The target is an HPr family phosphocarrier protein from Entomospira.

Target sequence: MVHEKVTIIDPIGLHARPTSILVNEAKKYESKMTIRYGEKEASLVAMLKVLALAVAEGAEVEISAEGSDEEDALKGVIAVMKSNNLI

Starting nanobody, numbered sequentially along the chain: QVQLVESGGGLVQAGGSLRLSCAASGFTSRISEMGWYRQAPGKEREFVAAISVRRGSTYYADSVKGRFTISRDNAKNTVYLQMNSLKPEDTAVYYCAVAARVPGDPLASFVYWGQGTQVTVSS

Predicted starting complex, target first:
């Protein structure tokens, strides 16, 4: 399992558009990916549950990946977050 | 035009069961996920359950695991929430939620909301 903590800089947080971008990237990988915000967590392929985390601007979240492609999965999701100015 | 029609709410005694339905129509792009949120008076809207359309995977809030079951009718864009062992704490307006792709944008989805159906669980 690999993981990385990131801080959300999007002014609205993880609203519908950035959440769909994360979910669609996570679906490309075989690894099980999760996002954790405080004591809450959600699978990164469950858009409606990720939205329910209500991640706001400035929130620290942890992205985790576990599986055969876990390093590529984490790197890919982080890259998508950076290129879309989410972090 | 997009419509989400919820039904099945009502008044039930603690320990009872209800089944909610949500029929989705008018979508011109692929629905990717369907689910339910709820909102009790004075509380924030919270996630209850979701089902992935393509994979059939289900996701639940911890507070309803083992009591609620989400399912979908393959032939119709209809999602169901079977609610068993109901508690007064489950009293809320239950909202259907649908995530669908934005036409021509592979990176974006919209979330559509129903009008809500009241569930009241008396002790």
């Amino acid at each position: 399992m690999v993981h990385e903590k990131v801080t959300i800089i999007d002014p609205i947080g993880l609203h519908a558009r950035p959440t769909s971008i994360l979910v669609n990237e996570a679906k490309k990988y075989e690894s099980k990916m999760t996002i954790r915000y405080g004591e809450k967590e959600a699978s990164l392929v469950a858009m409606l549950k990720v939205l329910a985390l209500a991640v706001a601007e400035g929130a620290e979240v942890e992205i985790s990946a576990e599986g055969s492609d876990e390093e590529d999965a984490l790197k890919g999701v982080i890259a998508v977050m950076k290129s879309n100015n989410l972090i | 035009q997009v419509q989400l029609v919820e039904s099945g709410g009502g008044l039930v005694q603690a320990g009872g069961s209800l089944r909610l339905s949500c029929a989705a129509s008018g979508f011109t792009s692929r629905i990717s996920e369907m689910g339910w949120y709820r909102q009790a008076p004075g509380k924030e809207r919270e996630f209850v359950a979701a089902i992935s359309v393509r994979r059939g995977s289900t996701y639940y809030a911890d507070s309803v695991k083992g009591r609620f079951t989400i399912s979908r009718d393959n032939a119709k864009n209809t999602v169901y929430l079977q609610m068993n062992s109901l508690k007064p704490e489950d009293t809320a307006v239950y909202y259907c939620a649908v995530a669908a792709r934005v036409p021509g944008d592979p990176l974006a989805s919209f979330v559509y909301w129903g009008q809500g159906t009241q569930v009241t669980v008396s002790s």

Every structure and binding effect described here is a computed prediction, and none has been measured.

We begin with R101Q/P106A in the binder's CDR3, where both original residues only graze the target's Asn24. The variant shows unchanged predicted binding. Neither replacement keeps a steady hold on the target, so those glancing contacts seem dispensable. The starting sequence remains our working design.

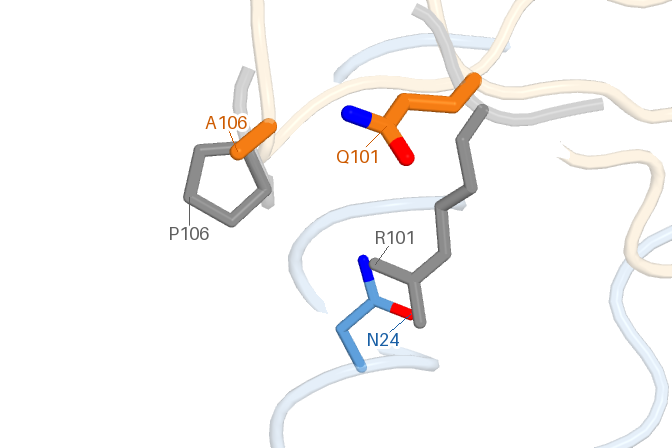
R101Q/P106A near target Asn24, with old side chains in gray, new ones in orange and target residues in blue. The close-ups each come from a single predicted structure, whose polar contacts are dashed; a bond that most other predictions lack is treated as absent in the text.

A97V enlarges a CDR3 alanine that rests against the target's Leu48. In the model, this variant behaves as an equivalent binder and is not kept. Valine still meets Leu48, while binder Val111 loses that contact and binder Arg55 settles against target Lys27. The gains and losses may cancel.

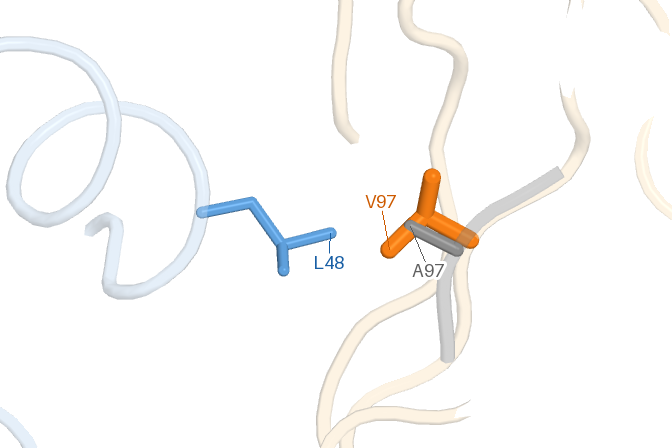
A97V beside target Leu48.

Y59S/S109R changes two loops. Tyr59 in CDR2 lies against target Ser43 and Ala46, while Ser109 in CDR3 touches target Met47 and makes a backbone hydrogen bond to Ser20. Per the model, the pair probably impairs recognition. Ser59 merely brushes Ala46 and Lys49. Arg109 adds a hydrogen bond to target Asn24 but brings positive charge close to Lys27. Either the lost ring or charge repulsion could be responsible.

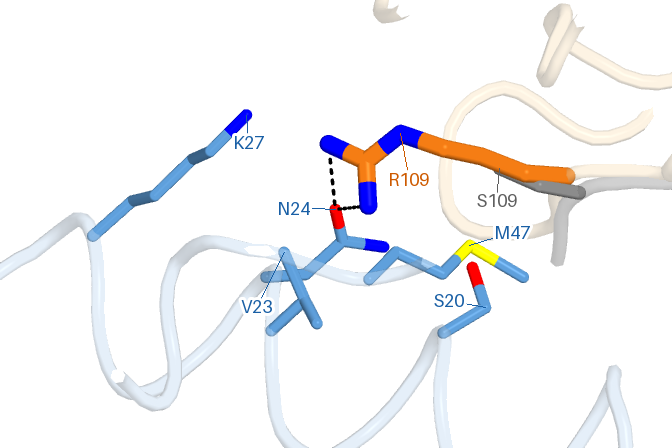
S109R among target Ser20, Asn24, Lys27 and Met47.

A50S adds a hydroxyl to a CDR2 residue touching the target's Leu48. Predicted affinity matches the working design, which stays. Serine keeps the contact, though binder Glu33 no longer leans on target Met47. A small polar group appears tolerable here, without offering an advantage.

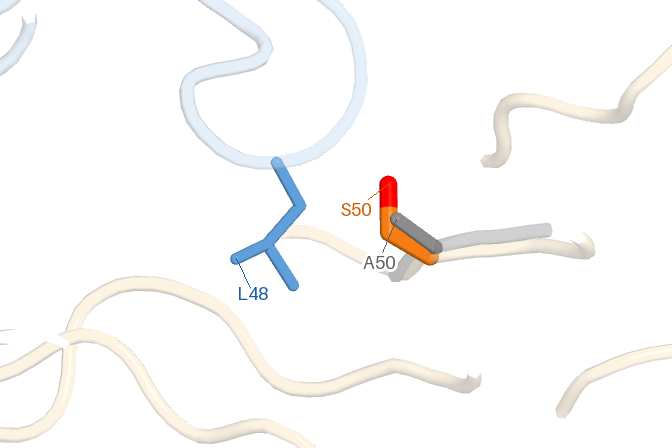
A50S next to target Leu48.

R55I/Y59N replaces Arg55, which skims target Lys27 and Val45, and Tyr59, the ring over target Ser43 and Ala46. The variant shows poorer predicted binding. Ile55 makes no lasting contact, Asn59 only grazes Ala46 and Lys49, and binder Glu33 loses its packing against Met47. A smaller polar residue at 59 again accompanies a decline, although again it has a partner.

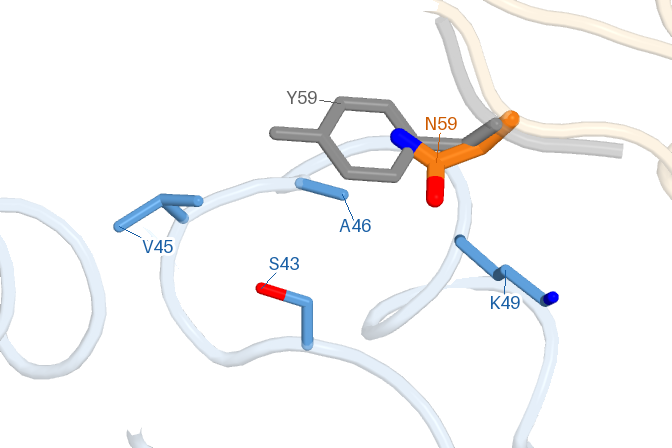
Y59N with target Ser43, Val45, Ala46 and Lys49.

L107I/S109T alters CDR3 residues that each make a backbone hydrogen bond to the target's Ser20, with Ser109 also touching Met47. It behaves as an equivalent binder in the prediction and is set aside. Those bonds disappear, but Ile107 reaches target Ile21 and Thr109 stays against Met47. Hydrophobic contact may make up for the lost bonds.

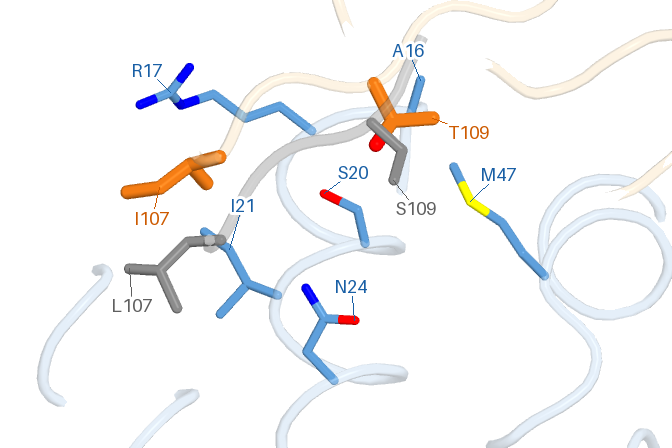
L107I/S109T with target Ser20, Ile21 and Met47.

R101K/S109T pairs the same substitution of Ser109, neighbor of target Ser20 and Met47, with a change to the arginine grazing Asn24. The model suggests that recognition stays intact, and the working design stands. Lys101 grazes Asn24 too, and Thr109 holds Met47 without the Ser20 bond, so that bond looks expendable.

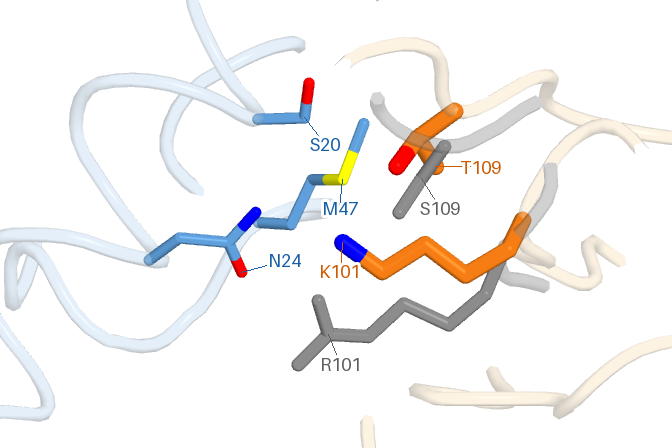
R101K/S109T near target Ser20, Asn24 and Met47.

Y59F/F110D removes the hydroxyl from the ring over target Ser43 and Ala46, and replaces a CDR3 phenylalanine that has no stable target contact. Predicted affinity increases, and this becomes the working design. Phe59 now lies against target Val45 and Ala46, a nonpolar surface that plausibly suits it. Asp110 only brushes target Ala16, though its negative charge may complement the neighboring Arg17. We cannot divide the credit.

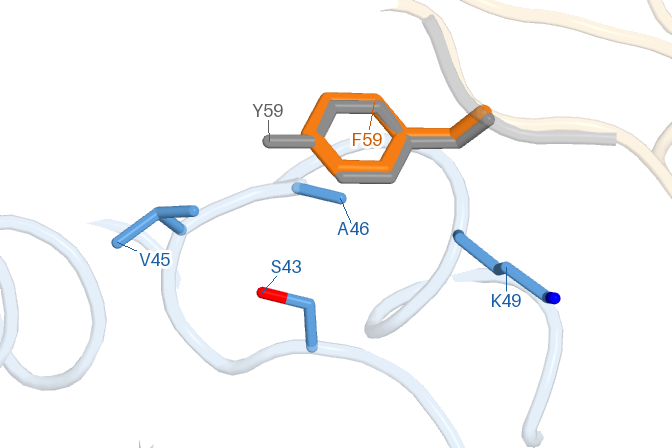
Y59F with target Ser43, Val45, Ala46 and Lys49.

S52D/A108L changes Ser52 in CDR2, which has no regular partner on the target, and Ala108 in CDR3, which touches target Arg17. The variant shows better predicted binding, and we carry both substitutions forward. Asp52 forms a salt bridge with target Lys27, and Leu108 spans Arg17 and Ile21. The binder's Asp110 also takes over from its Asp105 as the salt-bridge partner of Arg17. Both charge pairing and added hydrophobic contact could contribute.

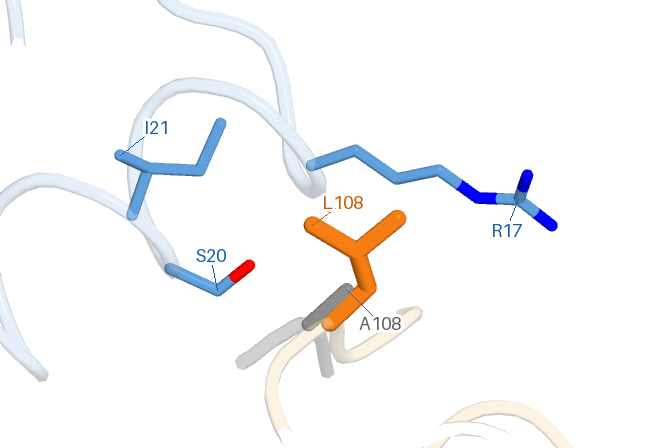
A108L against target Arg17, Ser20 and Ile21.

F59P/D110S replaces the ring on target Val45 and Ala46 and the aspartate paired with Arg17. The modelled variant behaves as a severely compromised binder. Proline just skims Ala46 and Lys49, Ser110 has no steady contact, and the bridge from binder Asp52 to target Lys27 goes too. Proline may also distort the local backbone. We keep the working design.

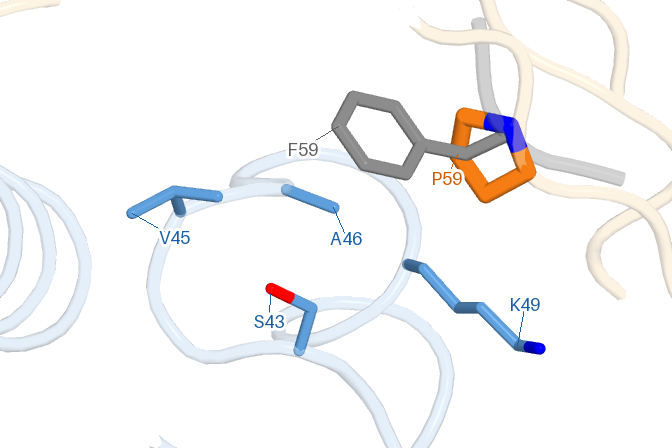
F59P with target Ser43, Val45, Ala46 and Lys49.

F59G/L108K changes Phe59, on target Val45 and Ala46, and Leu108, on target Arg17 and Ile21. Per the model, this probably impairs recognition severely. No reliable binding arrangement emerges, so we have no new contacts to read. Chemistry suggests that glycine would leave a gap and lysine would face a like charge at Arg17.

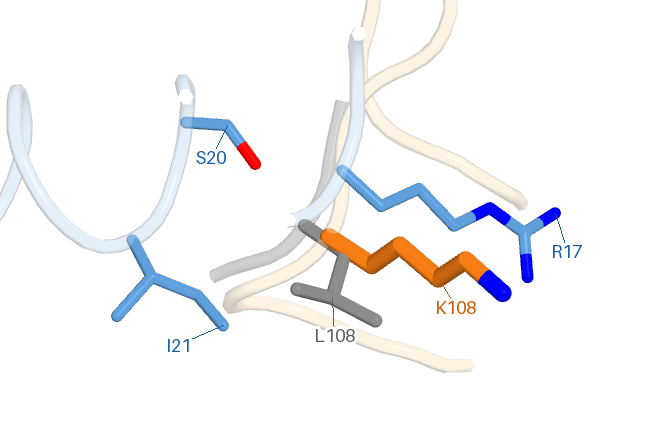
L108K laid onto the earlier design's pose, with target Arg17, Ser20 and Ile21.

V102I/L108F enlarges two CDR3 residues: Val102, at the fringe of target Arg17, and Leu108, against Arg17 and Ile21. Predicted affinity falls below the working design. Both replacements keep the same neighbors, but binder Asp110 loses its salt bridge to Arg17. The added bulk may disturb that pairing.

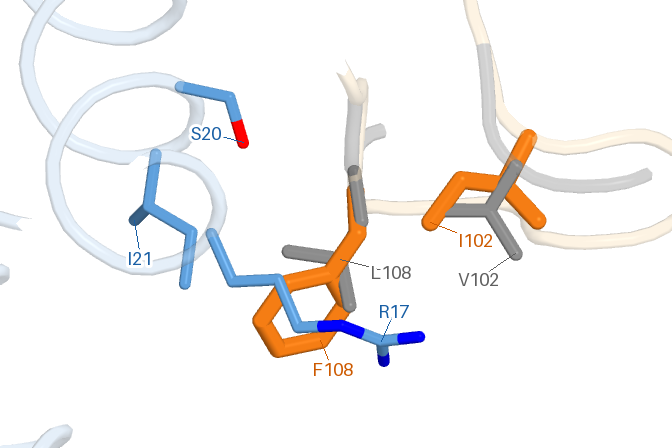
V102I/L108F near target Arg17, Ser20 and Ile21.

F59Y/D110F restores the starting residues in place of the ring on target Val45 and Ala46 and the partner of Arg17. The variant shows much poorer predicted binding. Tyr59 returns to Ser43 and Ala46, and Phe110 finds no stable contact. Beyond the Arg17 bridge, binder Asp52 loses target Lys27, and binder Tyr37 loses a hydrogen bond to the backbone of target Ala52. This suggests that the contacts across the interface support one another.

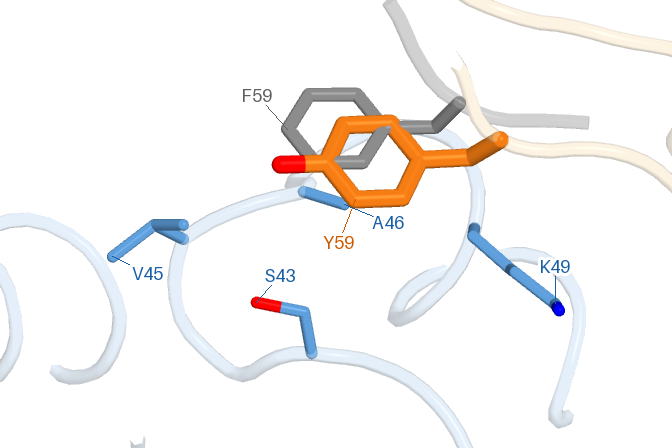
F59Y with target Ser43, Val45, Ala46 and Lys49.

L107P/D110S changes Leu107, which in the working design makes a backbone hydrogen bond to target Asn24, and Asp110, paired with Arg17. In the model it behaves as a compromised binder. Proline preserves the bond, and binder Leu108 gains target Ser20, but Ser110 cannot keep the salt bridge. Binder Tyr37 also loses its bond to target Ala52, and binder Val111 leaves Leu51. The missing charge is a plausible cause, though proline could contribute.

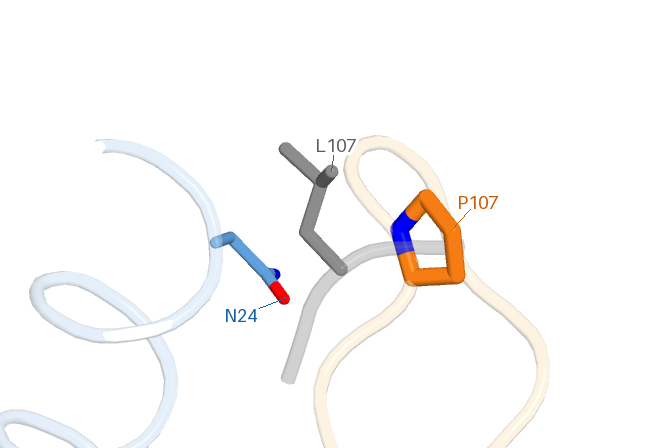
L107P beside target Asn24.

R55G/D110R removes the side chain now resting on target Lys27 and reverses the charge facing Arg17. The model indicates that this probably harms recognition greatly. Neither new residue holds the target, and binder Tyr37 again loses its bond to Ala52. Repulsion from Arg17 may add to the cost of the lost bridge and packing. The working design stays.

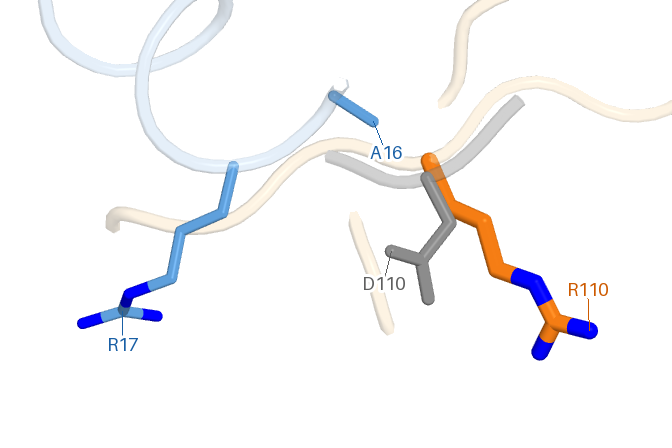
D110R near target Ala16 and Arg17.

A97V revisits the alanine against target Leu48, now in the current working design. Predicted affinity rises, and we keep the substitution. Valine still touches Leu48, while binder Ala99 gains target Met47 and binder Val111 gains Ala16. The extra bulk may help seat CDR3. Since this same substitution was neutral in the starting design, its value seems to depend on the surrounding sequence.

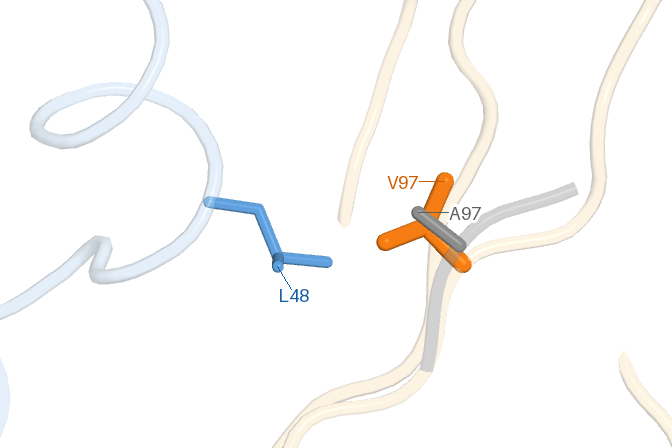
A97V with target Leu48.

The best design overall carries S52D/Y59F/A97V/A108L/F110D. It is predicted to bind far better than the start, with a confidently modelled interface.

Final sequence: QVQLVESGGGLVQAGGSLRLSCAASGFTSRISEMGWYRQAPGKEREFVAAIDVRRGSTFYADSVKGRFTISRDNAKNTVYLQMNSLKPEDTAVYYCVVAARVPGDPLLSDVYWGQGTQVTVSS

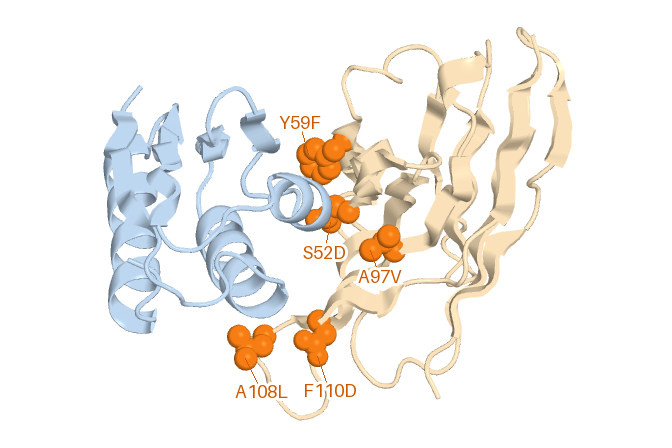
The final complex, with the target in pale blue, the binder in pale orange and side chains that differ from the start as orange spheres.

So what does this target want? The predictions favor a close fit around its helical Met47 and Leu48. Binder Glu33, Tyr37, Phe47, Ala50, Val97 and Val111 surround Leu48, and Glu33 and Tyr37 also hydrogen-bond to the target's backbone. Those two and Phe47 were never varied, so their importance is inferred from contacts alone.

Around that core, the predictions favor phenylalanine at binder position 59 over target Val45 and Ala46, and leucine at 108 against Arg17 and Ile21. They also favor aspartates at 52 and 110, facing the target's Lys27 and Arg17, with Arg55 retained beside Lys27. Binder positions 101 and 106 appear forgiving, as does threonine at 109.

The predictions disfavor losing the ring at 59 or the negative charge at 110, putting phenylalanine at 108, and introducing positive charge at 108, 109 or 110. Each of those changes came with a second substitution, so these warnings are patterns and not isolated effects.